Biochemist: The target is a YmaF family protein from Sporomusaceae: MFMKEEDRKGPVMDERDTCRELVHVHIYQTITQVADGHNHSILGVSAPARMTNGTHVHCLKGRTSFVEGHWHAYDVYTGPAVSMGDGTHIHYYNGTTSEVEDHEHDFSGATNVAPDIIRAQVKNNLPREDEE

The starting antibody Fv, numbered sequentially along each chain, is: VH: DVQLQESGPSLVKPSQTLSLTCSVTGDSITNNVWSWIRKFPGNRLEYMGYVSTSGDIYYNPSLKSRISITRDTSKNQYYLDLNSVTTEDTATYYCANIYKGYWGQGTLVTVSA VL: DIVLTQSPATLSVTPGNSVSLSCRASQSIKNLLHWYQQKSHESPRLLIKYALELQSGIPSRFRGRGRGTRFRLSINSVETEDFGMYFCQQTFPDPSTFGGGTKLEIK

Backbone model:
Amino acid sequence: MFMKEEDRKGPVMDERDTCRELVHVHIYQTITQVADGHNHSILGVSAPARMTNGTHVHCLKGRTSFVEGHWHAYDVYTGPAVSMGDGTHIHYYNGTTSEVEDHEHDFSGATNVAPDIIRAQVKNNLPREDEE
Amino acid sequence: DVQLQESGPSLVKPSQTLSLTCSVTGDSITNNVWSWIRKFPGNRLEYMGYVSTSGDIYYNPSLKSRISITRDTSKNQYYLDLNSVTTEDTATYYCANIYKGYWGQGTLVTVSA
Amino acid sequence: DIVLTQSPATLSVTPGNSVSLSCRASQSIKNLLHWYQQKSHESPRLLIKYALELQSGIPSRFRGRGRGTRFRLSINSVETEDFGMYFCQQTFPDPSTFGGGTKLEIK
């Protein structure tokens, strides 16, 4: 008897699925809210996925643009993966920067899309052994 | 318009298995992470576990081998089984999607001889 | 497990005044802290997610702040409908845990 179509299975992870989540990243960019008369740009590449609560999140960590003689640090997790319905997903995020010169900035945004598949499958004759 | 509804017995005897069903309407259960959470007398909340969009399961270590969470995508339901219950398992049980803020109405399960 | 400590346990307020509720984590949870309201005989209602983000449909008098280990929920000009229990929850690392709650009651 083939297993039922229903997803009444325990925690079973395909090796490909595990690798996909471990290696994929997102690009993010946003502008902070105004504080102390200015704002900053945030641009970066997320850390690899971390599994949590049945989805995954990414750490966004870095420094803002240099504005008004300073920059701020940021270090937040994104929200969960949000499916786009086509085998890709994004993450929303929000946070507050470090405090510098008696102020901080709130920020929010969405990452770019990333495929649910960690890497594109190669179907032709590339320098790899898979002759696809 | 997503709705969750718990169903199952309201009274379970000690040493038996507590079995609950969460029926989800308004969305496919494969589109979200679905959780079981319980609230003890005295307002203490405990996260029990989840089933992910891909069908992966997580159990709170405090419940270890006593808990089982499964789902049935054709019925759009997911389930909780808690084995070997004691009176300390008396609580209101909720099914929920914590990321979207969807919660069922809750069902009180009393464990008593 | 991450311990979330809410204070005060009970907070009495006259409608129209503002309040602030505290949630402290035993270690950094960055921004993965969420706030719920639960009134008698109701299911929890999500108010704030990711420390700062107001859930759709929640009045703007609710505001979340904080990062790392210290978080606050503010309610500007408390209304009679706001009385009830307030819980904080963290969602990373596993297992997710909840605070012990703050009861907001009429003075």

Structural biologist: All structures and binding effects here are predictions from modelled interfaces, not measurements.

Biochemist: Does VL Asn31Asp + Thr91Val compromise predicted binding?

Structural biologist: Yes, severely. In the starting template, Asn31 in CDR-L1 hydrogen-bonds to the backbone of target Tyr77 and Asn94, while the backbone of Thr91 in CDR-L3 bonds to target Thr52 and Asn53. The variant has no reliable pose. Aspartate lacks asparagine's side-chain donor, which may matter.

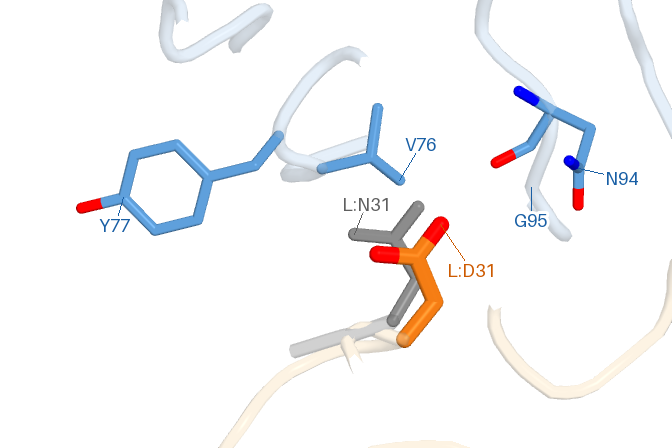
VL Asn31Asp near target Val76, Tyr77 and Asn94, with the old side chain gray, the new orange and the target blue. In every panel, a dashed line is a polar contact in that particular model; the text follows the consensus of the predictions, so the two can differ.

Biochemist: Describe the change in predicted affinity from VH Val33Ala + Ser54Arg + Asp56Asn.

Structural biologist: It falls. Val33 in CDR-H1 rests against target Gly54, whereas the two CDR-H2 residues only graze the target. Alanine may leave a gap, but no dependable pose emerges to show it.

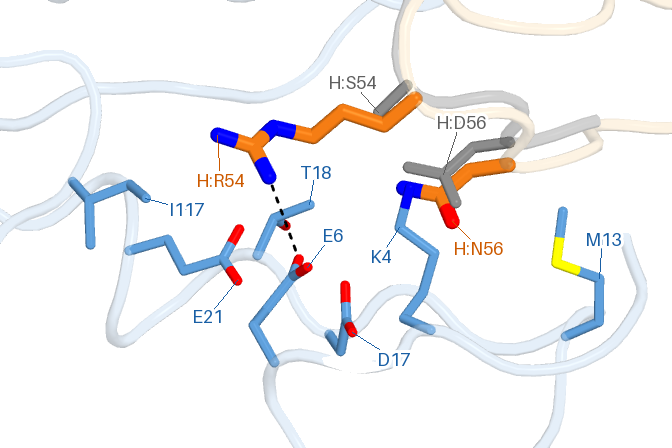
VH Ser54Arg + Asp56Asn with target Met13, Asp17 and Glu21.

Biochemist: Would VL Thr91Arg + Asp94Ser likely compromise the hold on the target?

Structural biologist: Yes, the predicted hold is far weaker. Both original residues lie by target Thr52 and Asn53, Asp94 only lightly. Long, charged arginine may fit poorly there, though the variant cannot be placed with confidence.

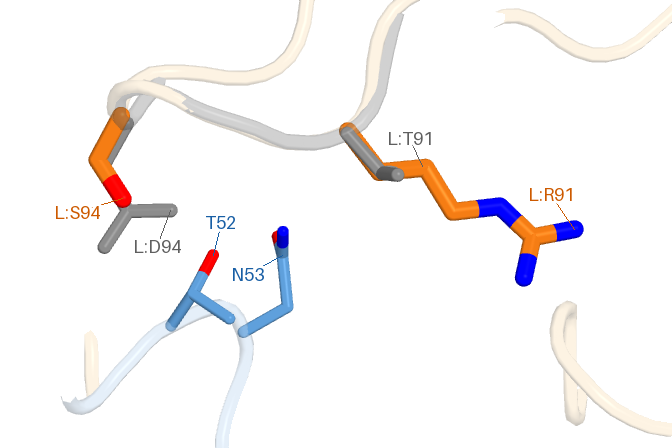
VL Thr91Arg + Asp94Ser laid onto the earlier pose, beside target Thr52 and Asn53.

Biochemist: Does VH Tyr99His + VL Leu32Met compromise modelled binding?

Structural biologist: No, it's a large improvement, and this becomes the template. In CDR-H3, the smaller histidine gives up tyrosine's contact with target Pro80, keeps Asn53 and Thr55, and adds a hydrogen bond to the Asn53 backbone. VH Ile98 now meets that residue too. VL Met32, like leucine, lies against target Tyr77. The new bond plausibly helps, but neither substitution is isolated.

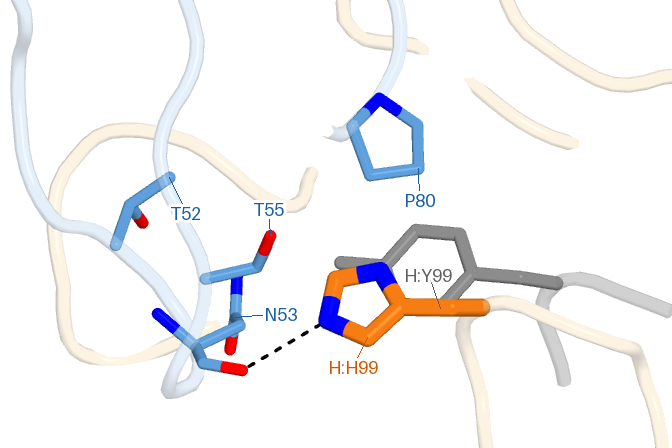
VH Tyr99His with target Asn53, Thr55 and Pro80.

Biochemist: What happens to predicted affinity with VH Val33Ile + Tyr50Asp + Ile98Phe?

Structural biologist: It falls sharply. Ile33 reaches target Asn53 as well as Gly54, but Asp50 in CDR-H2 loses tyrosine's packing and its hydrogen bond to the Gly54 backbone. Phe98 loses Asn53, and the pose shifts. Aspartate is probably too short to replace the ring.

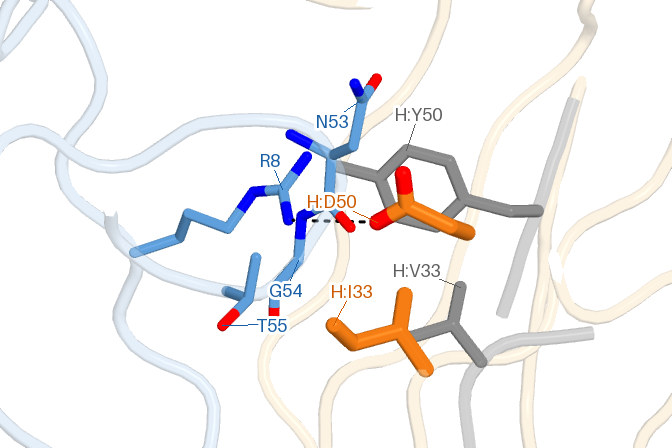
VH Val33Ile + Tyr50Asp with target Asn53 and Gly54.

Biochemist: Would VH Val33Lys + Gly55Ser likely loosen the hold?

Structural biologist: Yes, greatly, in the prediction. Lys33 contacts target Asn53 instead of Gly54, the binder moves, and VH Tyr50 loses its grip on Gly54. VH position 55 makes no lasting contact either way. Lysine may disturb a snug fit around the target's glycine.

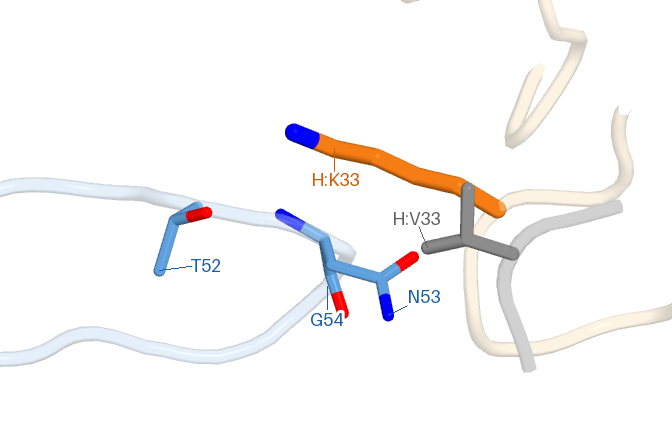
VH Val33Lys near target Asn53 and Gly54, with the old binder laid onto the new pose.

Biochemist: Does VH Ser52Met + VL Asp94His compromise predicted binding?

Structural biologist: Yes. Met52 keeps serine's contact with target Gly54, but His94 only leans on target Thr52, where the template's aspartate makes a hydrogen bond. A salt bridge from VH Asp56 to target Arg119 also goes. Losing these polar links may explain the decline.

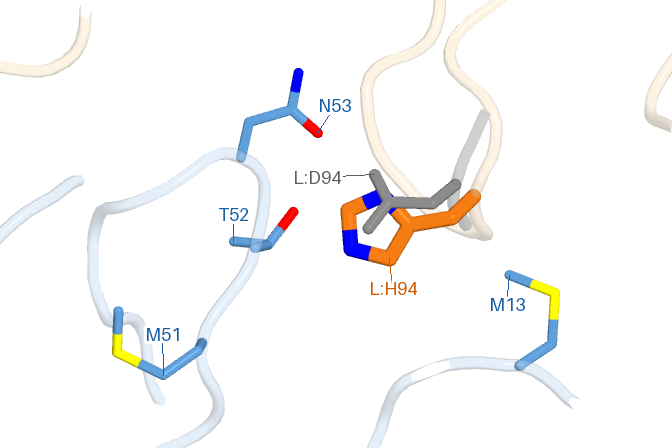
VL Asp94His near target Thr52 and Asn53, with the old binder laid onto the new pose.

Biochemist: Describe how predicted affinity responds to VL Asn31Leu + Phe92Gly.

Structural biologist: It drops steeply. Leucine cannot make asparagine's side-chain hydrogen bonds, and glycine removes a CDR-L3 ring that lies against target Arg50, Thr52 and Tyr77. Both plausibly weaken the hold around Tyr77, but the new pose is uncertain.

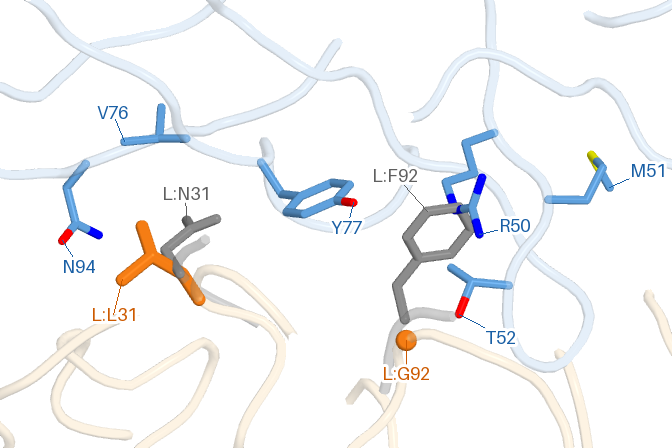
VL Asn31Leu + Phe92Gly with target Arg50, Thr52 and Tyr77.

Biochemist: Would VL Leu52Arg + Asp94Leu likely compromise the hold?

Structural biologist: Yes, the modelled hold weakens. Leu52 in CDR-L2 sits against target Asn94 and Gly95; arginine adds hydrogen bonds there and a salt bridge to target Asp106. However, VL Glu53 loses its bond to target Asn94, and Leu94 cannot keep the bond to target Thr52. The losses, perhaps with the cost of desolvating arginine, seem to outweigh the gains.

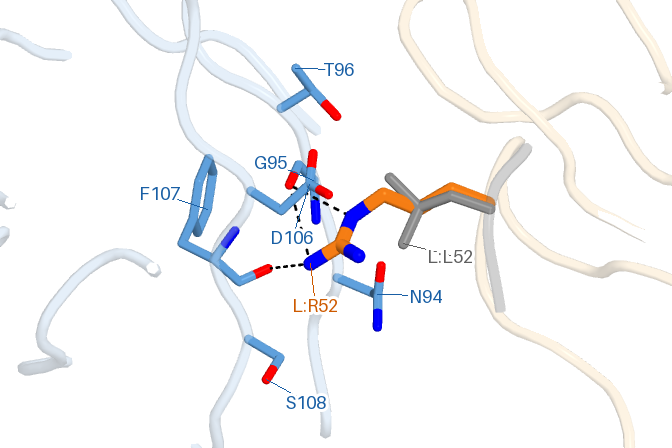
VL Leu52Arg with target Asn94, Gly95 and Asp106.

Biochemist: Does VH Ser52Asn + His99Asn + VL Lys30Leu compromise computed binding?

Structural biologist: Yes. Leu30 in CDR-L1 keeps lysine's packing along target Asp75 to Tyr77 but cannot form its salt bridge to Asp75. VH Asn99 still hydrogen-bonds to target Asn53 but loses histidine's packing, and VH Asn52 only brushes target Gly54. The pose shifts, and any of these could contribute.

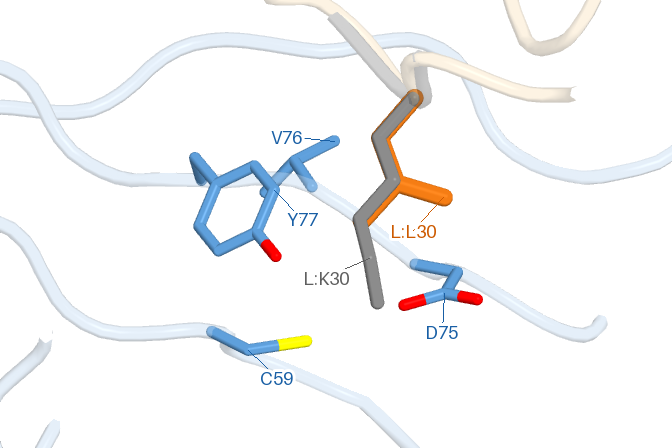
VL Lys30Leu near target Asp75 and Tyr77, with the old binder laid onto the new pose.

Biochemist: How does predicted affinity change with VH Tyr50Leu + Ser52Phe + VL Tyr50Asn?

Structural biologist: It falls a long way. The design removes the VH ring at target Asn53 and Gly54 and the VL ring at target Gly79 and Pro80, and adds bulk beside Gly54. Flat rings probably suit these glycine-containing loops, though no trustworthy pose remains to inspect.

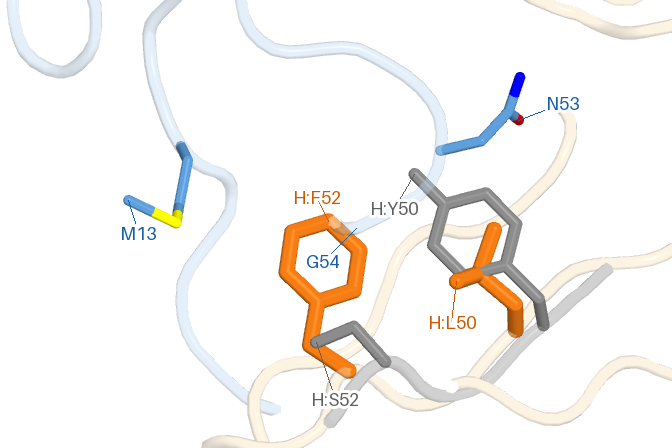
VH Tyr50Leu + Ser52Phe with target Met13, Asn53 and Gly54.

Biochemist: Would VL Tyr50Ile + Thr91Gln likely weaken the hold?

Structural biologist: Yes, it is predicted to. Ile50 only skims target Gly79 and loses Pro80, while Gln91 lacks threonine's backbone bonds to target Thr52 and Asn53. The binder shifts. Branched isoleucine presumably covers the proline less well than a ring.

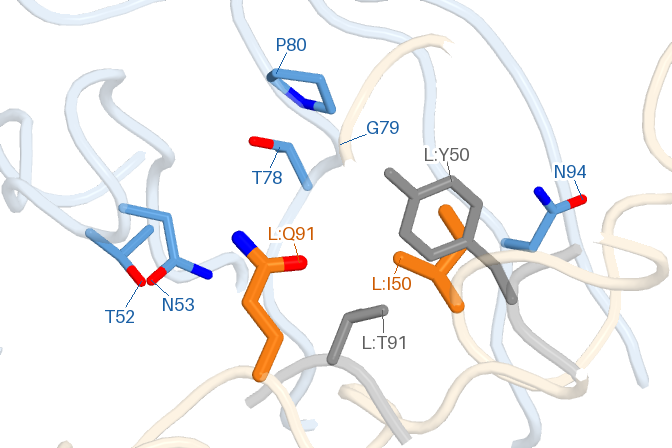
VL Tyr50Ile + Thr91Gln with target Asn53, Gly79 and Pro80.

Biochemist: Does VL Leu52Met + Pro93Thr compromise predicted binding?

Structural biologist: No, it's an improvement, and becomes the template. Flexible Met52 keeps leucine's contacts and extends to target Asp106. Thr93 makes only glancing contact, yet its neighbors VL Phe92 and Asp94 gain hydrogen bonds involving target Arg50 and Asn53, while VL Thr91 trades its bond to Asn53 for packing. Removing proline may let CDR-L3 settle differently, but either substitution could be responsible.

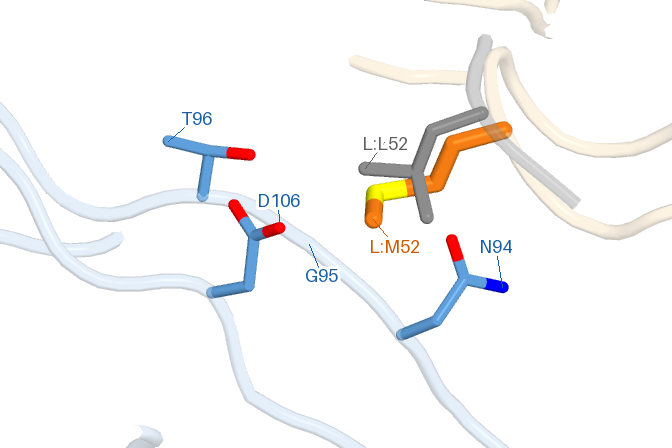
VL Leu52Met with target Asn94, Gly95 and Asp106.

Biochemist: Describe the change in predicted affinity from VH Val33Gly + VL Phe92Trp + Thr93Asn.

Structural biologist: It falls heavily. Glycine removes the side chain against target Gly54, tryptophan may crowd target Tyr77 where phenylalanine fits, and asparagine replaces a marginal contact. Without a credible pose, the cause stays open.

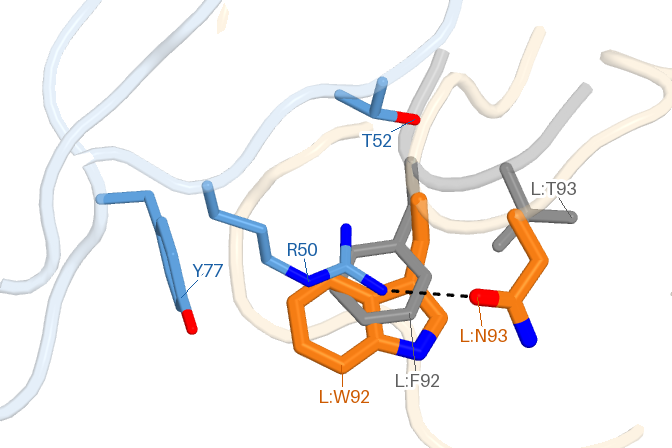
VL Phe92Trp + Thr93Asn with target Arg50, Thr52 and Tyr77.

Biochemist: Would VL Asn31His + Tyr50Phe + Thr91Ile likely compromise the hold?

Structural biologist: Yes, the expected hold is weaker. His31 keeps target Val76 but loses the bond to the Tyr77 backbone. Phe50 keeps target Gly79 but loses Pro80, and Ile91 only grazes target Asn53. Asparagine's bonding geometry seems hard to replace.

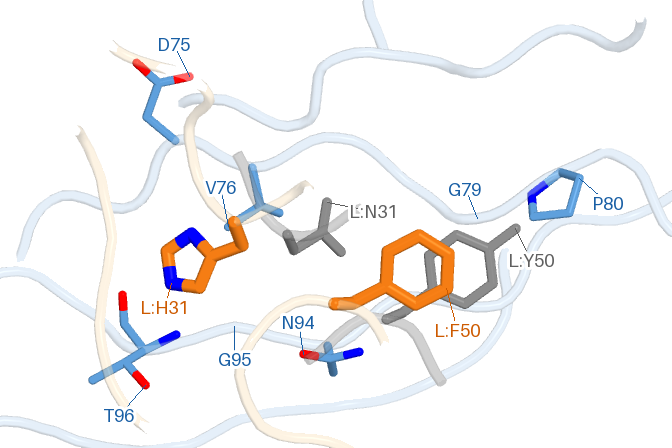
VL Asn31His + Tyr50Phe with target Val76, Gly79 and Pro80.

Biochemist: Does VH Asn32Asp + VL Ala51Val + Thr91Ile compromise modelled binding?

Structural biologist: No, it's an improvement, and is carried forward. VH position 32 and VL position 51 make no persistent target contact before or after, and Ile91 rests against target Asn53 as threonine does. The contacts don't explain the gain, though isoleucine appears tolerated in this combination.

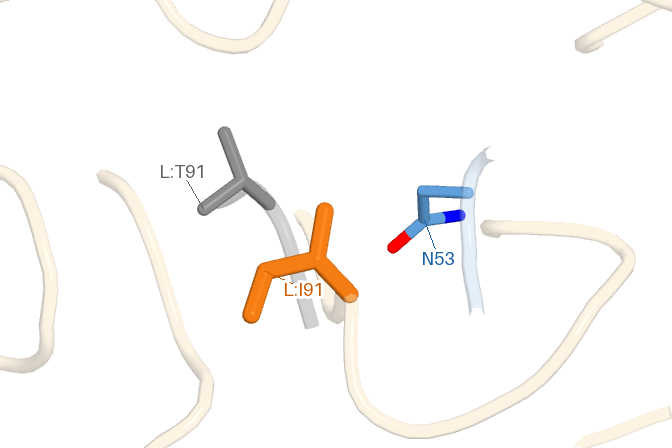
VL Thr91Ile with target Asn53.

Biochemist: Which design is best overall?

Structural biologist: That last one, predicted to bind far better than the start, with a confidently modelled interface. It carries VH Asn32Asp + Tyr99His and VL Leu32Met + Ala51Val + Leu52Met + Thr91Ile + Pro93Thr: VH: DVQLQESGPSLVKPSQTLSLTCSVTGDSITNDVWSWIRKFPGNRLEYMGYVSTSGDIYYNPSLKSRISITRDTSKNQYYLDLNSVTTEDTATYYCANIHKGYWGQGTLVTVSA VL: DIVLTQSPATLSVTPGNSVSLSCRASQSIKNMLHWYQQKSHESPRLLIKYVMELQSGIPSRFRGRGRGTRFRLSINSVETEDFGMYFCQQIFTDPSTFGGGTKLEIK

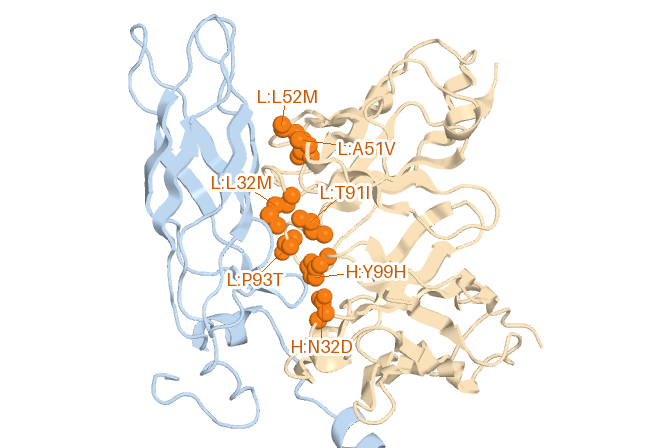
The final complex, with the target pale blue, the binder pale orange and side chains that differ from the start as orange spheres.

Biochemist: What does this target want from a binder?

Structural biologist: The predictions favor enclosing the target's Asn53–Gly54 loop with compact VH Val33 and Ser52, rings that also hydrogen-bond at VH Tyr50 and His99, and an acceptor at VL Asp94.

Along target Asp75 to Pro80, they favor a positive charge at VL Lys30, an amide at Asn31, hydrophobic Met32, and aromatic Tyr50 and Phe92. Nearby, flexible, uncharged VL Met52 suits target Gly95 and Asp106, while framework VL Arg67 pairs with target Glu104.

They disfavor designs that replace VL Asn31, VL Phe92, VH Val33 or either Tyr50, or give up the hydrogen bonding of VL Asp94, and an added salt bridge guarantees nothing. Because every design combines substitutions, each single-position preference remains an inference.